Sequence changes in a minibinder against a bacterial transcription activator's effector binding domain

The target was the effector binding domain of a bacterial transcription activator from the Terrabacteria group.

Target sequence: MNYRIETKEAFRIVGKSFPLSREIEQNFSEVPQMWQGAVLDGSLEKMISLMNREPQGVLGVSACSDDEEWRYYIAVSSSAEIDNSLEEYTIPSCTWAIFPGAGTGKSIQELEKRIVTEWLPTSGYEFTYGPDVEVYFNPDPQNTVYEVWIPVKKKQA

Starting binder sequence: MDEDEDDFYYFSFIFFFIQQALRNMSKEEAVEFFRRLVEVAFPDDDEDDNDELLDKLIELSDEYYNR

Co-folded model of the target and the binder:
Amino acid sequence: MNYRIETKEAFRIVGKSFPLSREIEQNFSEVPQMWQGAVLDGSLEKMISLMNREPQGVLGVSACSDDEEWRYYIAVSSSAEIDNSLEEYTIPSCTWAIFPGAGTGKSIQELEKRIVTEWLPTSGYEFTYGPDVEVYFNPDPQNTVYEVWIPVKKKQA
Amino acid sequence: MDEDEDDFYYFSFIFFFIQQALRNMSKEEAVEFFRRLVEVAFPDDDEDDNDELLDKLIELSDEYYNR
């Protein structure tokens, strides 16, 4: 399984955010609608025009606020000024396990299963607290190039 | 009509849910949550594949809660 480990500074993202439900089945039906809505209402095109920092892609980010609120972000990394139609969030400094992939949504699901079943048990790393990031380098639904970013730390001996 | 576009919008946030369960639930609650998560996230996968994933999540929780 291809992967790399990178320690990155905190970085700003700008985009749209949505609440995630504790009724988890709702999220699996609603998050695709969030993406479709961002395409149809022009906000995805707007945030892409603001993309000017690494990682250079459209991001799907799952995060927990200090108030224990679960939120999903559709966003880009950017230093640009934004109007009140967009929101900002700061992804914290952390060490990431980064898994590149390509294909459709099924390929992402298979990669995420293999990360849990094949990689994590033998990697010498464990999950840490932090957001879960998916980076989409080209928004092509039939041939997406992407990365899955997971916050990790080395297991202590 | 746009059902064929579902693959572009198939995003998994399974790792976020795993971390939220491990940090905020008892071990017994987390195992029940993982059972539900696998069922909901991979409804079209066969039972053997889902059982393997669930077994690995249970092993992960054992390591976490025994630390």

The effect of each change was judged from a modelled complex, so structures and outcomes alike were computed, not measured.

Step 1 made F16K and L37M in the starting binder, the initial reference, and predicted affinity was lower. In helix 1, F16 had rested against target L20, S62, A63, C64 and W70. Lysine hydrogen-bonded to target G130 but left L20, C64 and W70, while M37 in helix 2 lost target F28. The reduced hydrophobic packing probably outweighed the polar gain, and both changes were dropped.

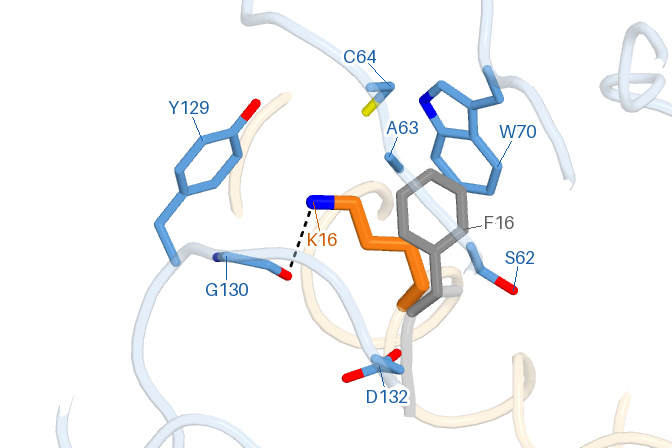
F16K near target S62, C64, W70 and D132, with the old side chain gray, the new one orange and target residues blue. Dashes in these pictures mark polar contacts in a single prediction; a bond that most other predictions lack is treated as absent in the text.

Step 2, F13L with K56H, scored above the reference and replaced it. In helix 1, leucine kept target N27 and V31 and exchanged F28 and Y72 for L20. In helix 3, histidine lay against target T117 as lysine had. The smaller L13 may have fitted better, but neither change was tested alone.

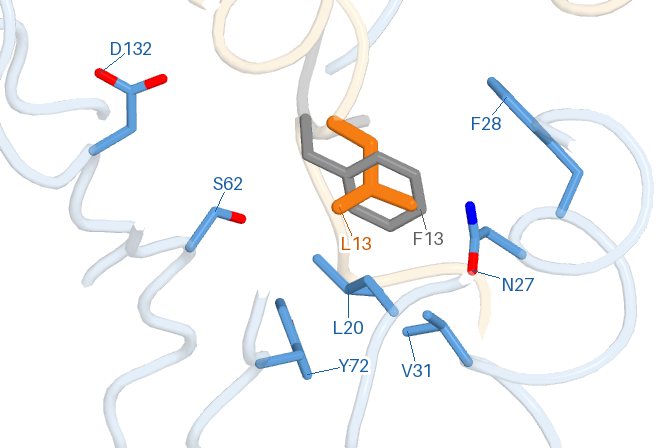
F13L among target L20, N27, F28, V31 and Y72.

In step 3, D6L, I18F and V40N left predicted affinity about the same. Loop residue L6 reached target V39, F18 firmed up a marginal contact with target F127, and N40 met target E25 and F28 just as valine had. The added packing brought no net benefit, and the reference stayed.

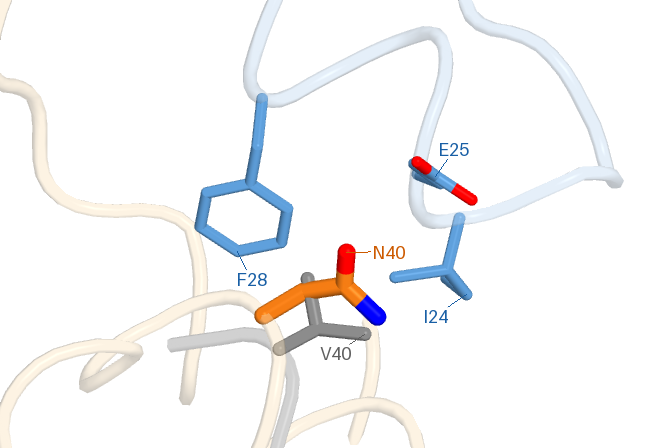
V40N beside target I24, E25 and F28.

Step 4 combined Y10L, F11L and Q20P and scored far below the reference. In the loop before helix 1, L10 found target P32, but L11 lost the phenylalanine's contact with target E134, and binder S12 lost its backbone hydrogen bond to that residue. P20 kept target W70 but not C64. Proline lacks a backbone hydrogen-bond donor and may have disturbed helix 1, although the shifted loop could also explain the result.

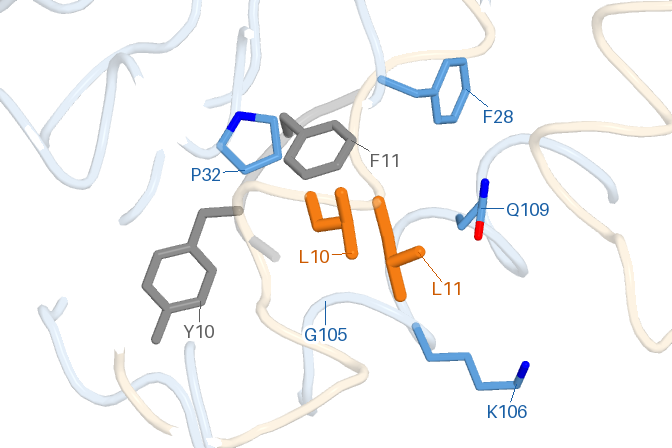
F11L and Y10L near target F28, P32 and Q109, with the old binder overlaid on the new pose.

S12G, Q19K and Y64Q, in step 5, scored level with the reference and were not kept. Glycine preserved the backbone hydrogen bond to target E134 but gave up serine's side-chain bond. K19 turned glutamine's hydrogen bond with target D132 into a salt bridge, and position 64 moved its hydrogen bond from target F127 to Y129. Gains and losses may have cancelled.

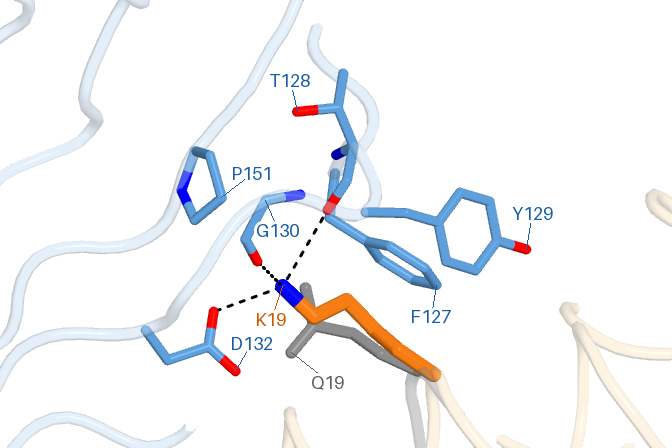
Q19K with target F127, T128, G130 and D132.

Step 6, D4A with Q20Y, was predicted to diminish binding. Position 4 hardly engaged the target in either form. Y20 stayed on target W70 and hydrogen-bonded to R22 but lost C64, so the bulky ring was the likelier cause.

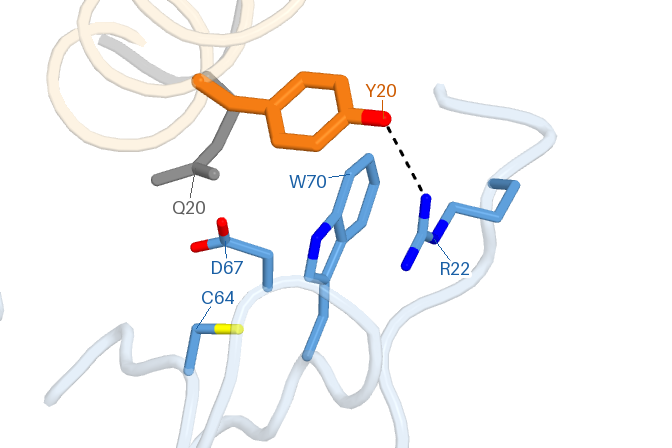
Q20Y near target R22, C64 and W70.

With D7E, F15Y and F33R in step 7, predicted affinity was much lower. Position 7 remained away from the target. Y15 kept the phenylalanine's neighbours and hydrogen-bonded to the backbone of target E112, but brought a hydroxyl into a mostly nonpolar site. R33 lost the packing of F33 against target I24 and only grazed R22, a like charge. Either polar replacement could have been costly.

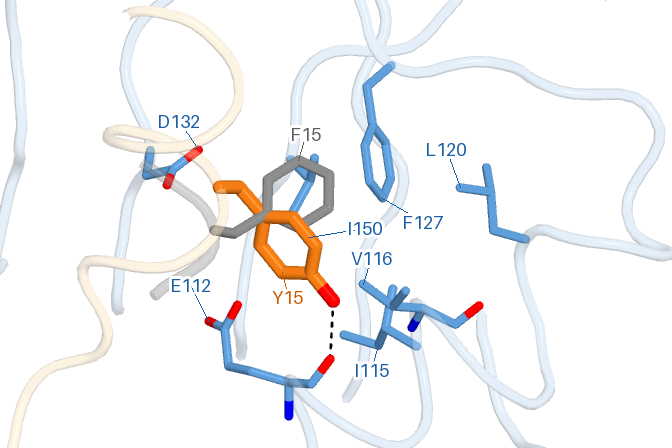
F15Y among target E112, I115, V116, F127 and I150.

Step 8 introduced M1N, Q19R and E52Y, which were predicted to boost binding and became part of the reference. R19 retained glutamine's hydrogen bonds to the backbone of target T128 and G130, formed a salt bridge with D132 and reached P151. Y52 settled against target T117, whereas glutamate had made no lasting contact, and position 1 stayed free. Since the similar salt bridge in step 5 came with no net gain, arginine's extra packing or the tyrosine may have mattered too.

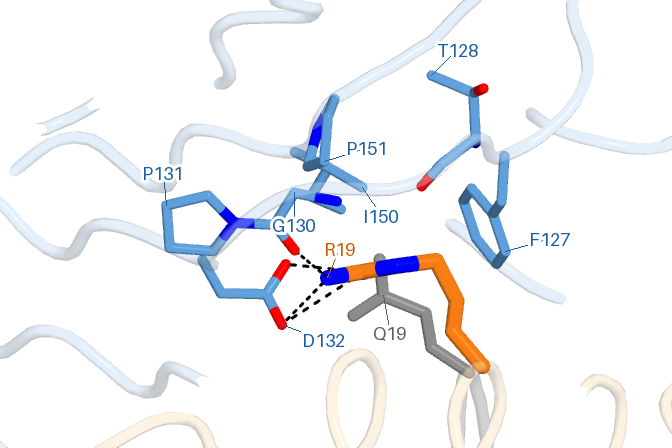
Q19R with target T128, G130, D132 and P151.

Step 9, with D6F, F8L and S12G, scored below this new reference. F6 only brushed target P32. F8 had spanned target W35, V39, D140 and P141, of which leucine kept just P141. Glycine removed the hydrogen bond that S12 now made to target E112, along with its packing on E112 and E134. The loop appeared to have lost some of its hold.

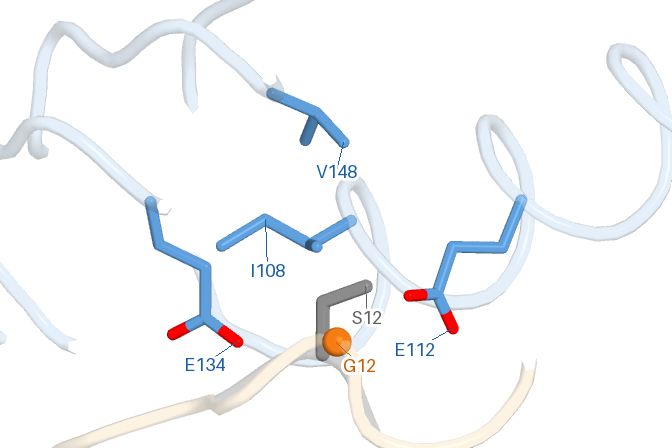
S12G near target I108, E112 and E134.

Predicted affinity was lower for F11A, S12G and L54F in step 10. F11 had covered target F28, V31 and P32, while alanine touched only Y72. G12 made backbone hydrogen bonds to target E112 and E134 but lacked serine's packing. Position 54 lay outside the interface, though an effect on the binder's fold could not be excluded.

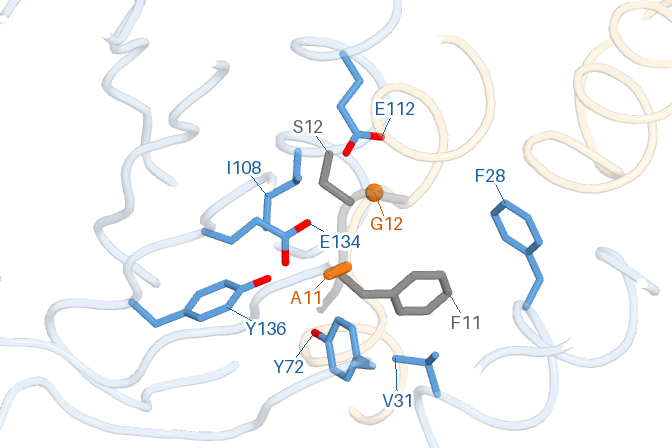
F11A and S12G with target F28, V31, Y72, E112 and E134.

Step 11 tried E3Q, F8W and Y10Q, with little difference in predicted binding, and the reference stood. Position 3 made no stable contact, and W8 shifted to target Y136, P141 and T144. Q10 touched only target P32, giving up tyrosine's hydrogen bonds and its packing on T104, G105, Y136 and T144. Tryptophan may have compensated by covering part of the vacated surface.

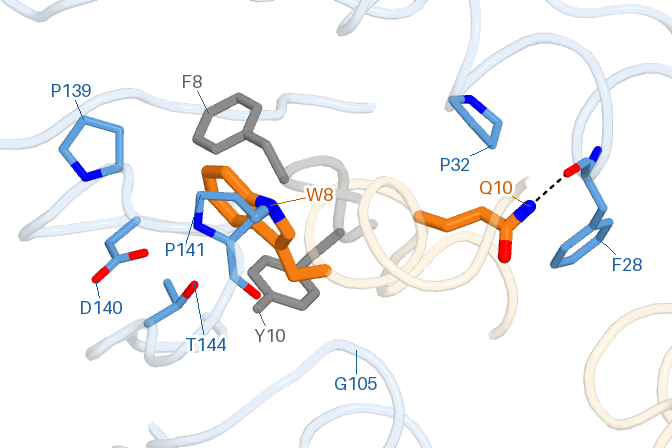
Y10Q and F8W near target P32, G105, P141 and T144.

In step 12, F8L and F11A together scored on a par with the reference and were not adopted. L8 moved to target P139 and T144, and A11 met target V31 and Y72. Both rings thus seemed dispensable, which cast suspicion on S12G, shared by steps 9 and 10. That remained an inference, since S12G had been tolerated in step 5, with other partners and an earlier reference.

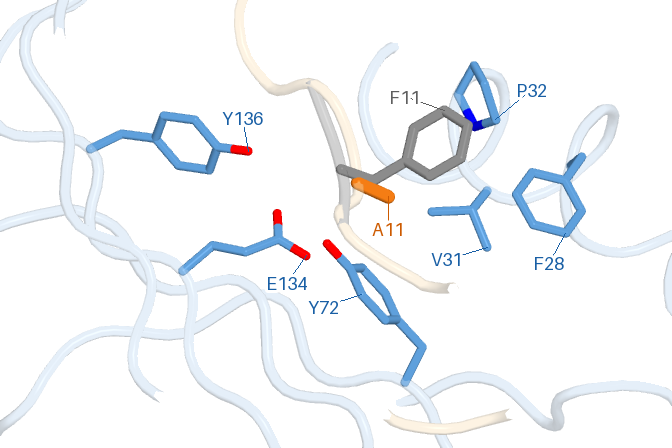
F11A beside target F28, V31, P32 and Y72.

Step 13, A41P with Y64W, was predicted to diminish binding sharply. Proline touched target F28 as alanine had, W64 gained target Y129, and binder L57 lost target V116. These modest shifts did not explain so large a drop. Proline may have strained the end of helix 2.

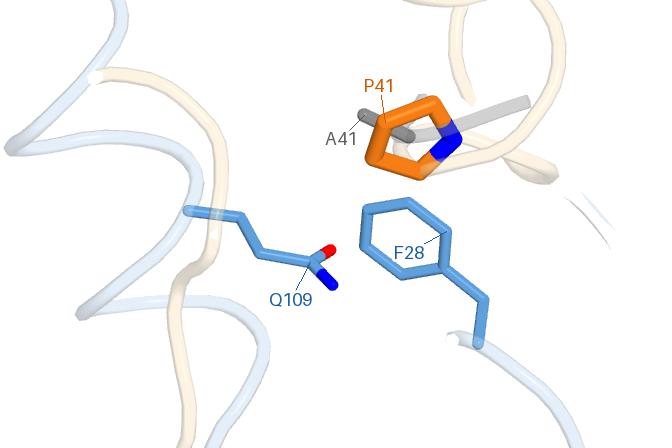
A41P with target F28 and Q109.

F15V and F17M, in step 14, left predicted affinity essentially unchanged and were not carried forward. V15 lost target I115 and V116 but held E112, F127 and I150, adding a backbone hydrogen bond to E112. M17 lost target N27 but held I24, F28 and W70. Smaller side chains that were still nonpolar apparently sufficed here.

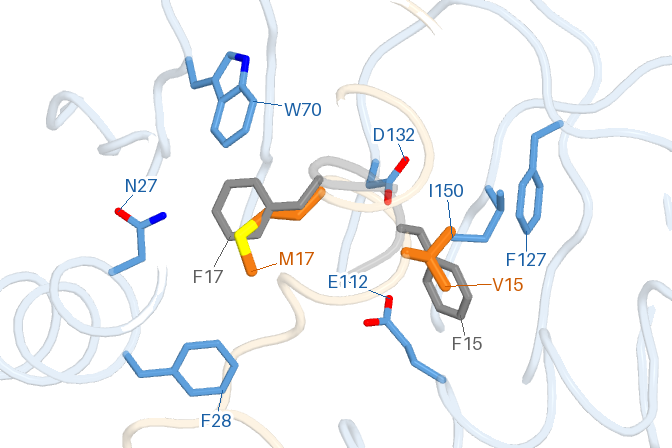
F15V and F17M among target F28, W70, E112, F127 and I150.

Step 15 brought Y10K, D45E and L60E and scored below the reference. Lysine surrendered the broad contacts of Y10 and merely skimmed target G105 and Q109. E45 kept aspartate's salt bridge to target K113. In helix 3, E60 lost target F127 and put a charge against L120. Because losing Y10 had been tolerated alongside W8, either its uncompensated loss or the charge at position 60 could have been responsible.

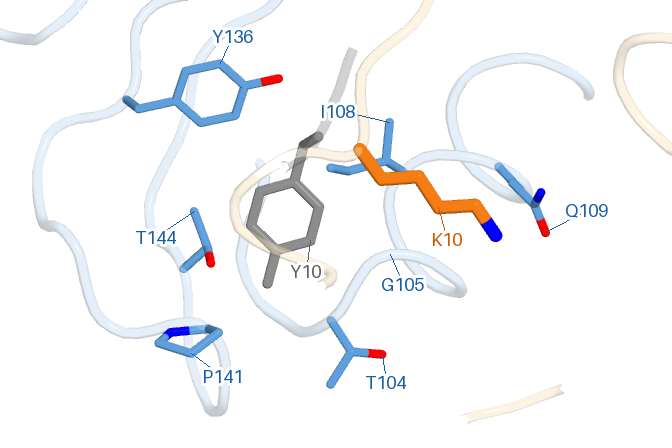
Y10K near target T104, G105, Q109 and Y136.

For F15Y and R23Q in step 16, predicted affinity was lower. Y15 again kept its packing and bonded to the backbone of target E112, while Q23 stayed on target Y129 but lost arginine's salt bridge to E68. Both designs with Y15 fell behind, suggesting a cost for burying its hydroxyl, though each also lost another interaction.

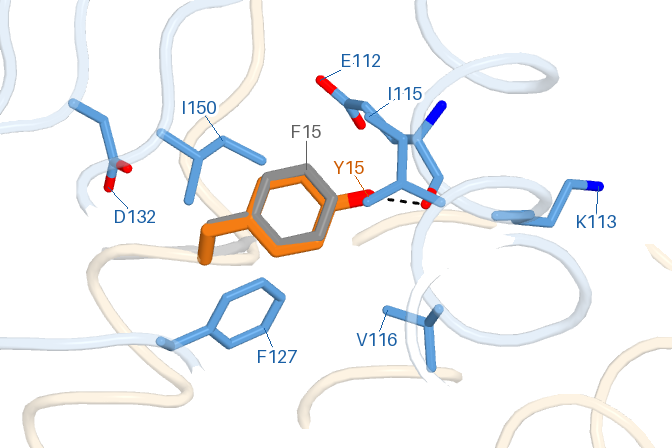
F15Y with target E112, I115, V116 and F127.

Step 17 paired F17H with A41L and scored far below the reference. Histidine kept target I24 and W70 and hydrogen-bonded to N27, but lost F28. L41 remained on target F28, while binder L37 came off it. A polar ring in this hydrophobic patch, crowding by the larger leucine, or both may have spoiled the fit.

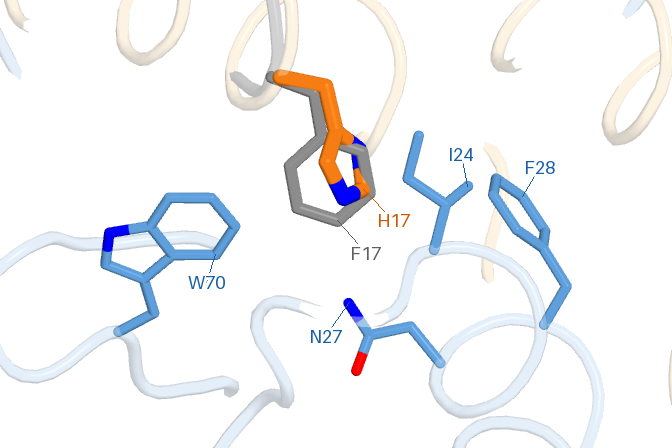
F17H among target I24, N27, F28 and W70.

The best design was the one from step 8, carrying M1N, F13L, Q19R, E52Y and K56H. Its predicted affinity was far higher than that of the starting binder, and its interface was modelled with confidence.

Final binder sequence: NDEDEDDFYYFSLIFFFIRQALRNMSKEEAVEFFRRLVEVAFPDDDEDDNDYLLDHLIELSDEYYNR

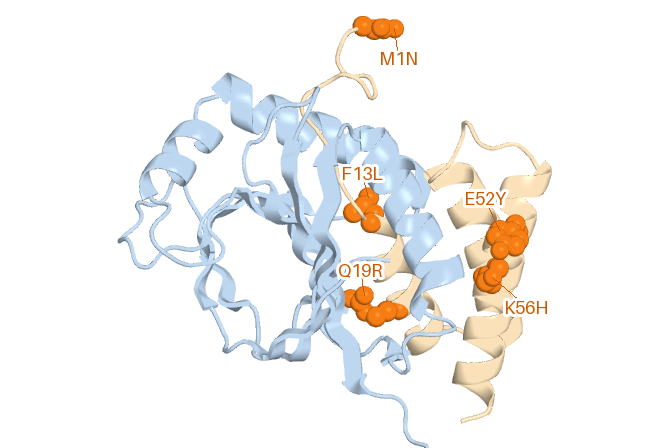
The final complex, with the target pale blue, the binder pale orange and side chains that differ from the start as orange spheres.

Overall, the predictions favored a hydrophobic helix 1 at the centre of the interface: L13 against target F28 and Y72, F15 against I115, V116, F127 and I150, F16 against C64 and W70, and F17 against I24 and F28. Valine at 15 with methionine at 17 served about equally well. Around this core, they favored binder S12 bonding to target E112 and E134, and arginines at 19 and 23 pairing with target D132 and E68. Nonpolar binder residues 33, 37 and 60 added packing, as did Y52 and H56 on target T117, while the loop aromatics at 8, 10 and 11 were partly replaceable.

The predictions disfavored designs with more polar side chains at binder positions 15, 16, 17, 33 or 60, and those with proline or added bulk at 20 or 41. Every step combined several changes, so these preferences were inferred from patterns and not isolated one by one.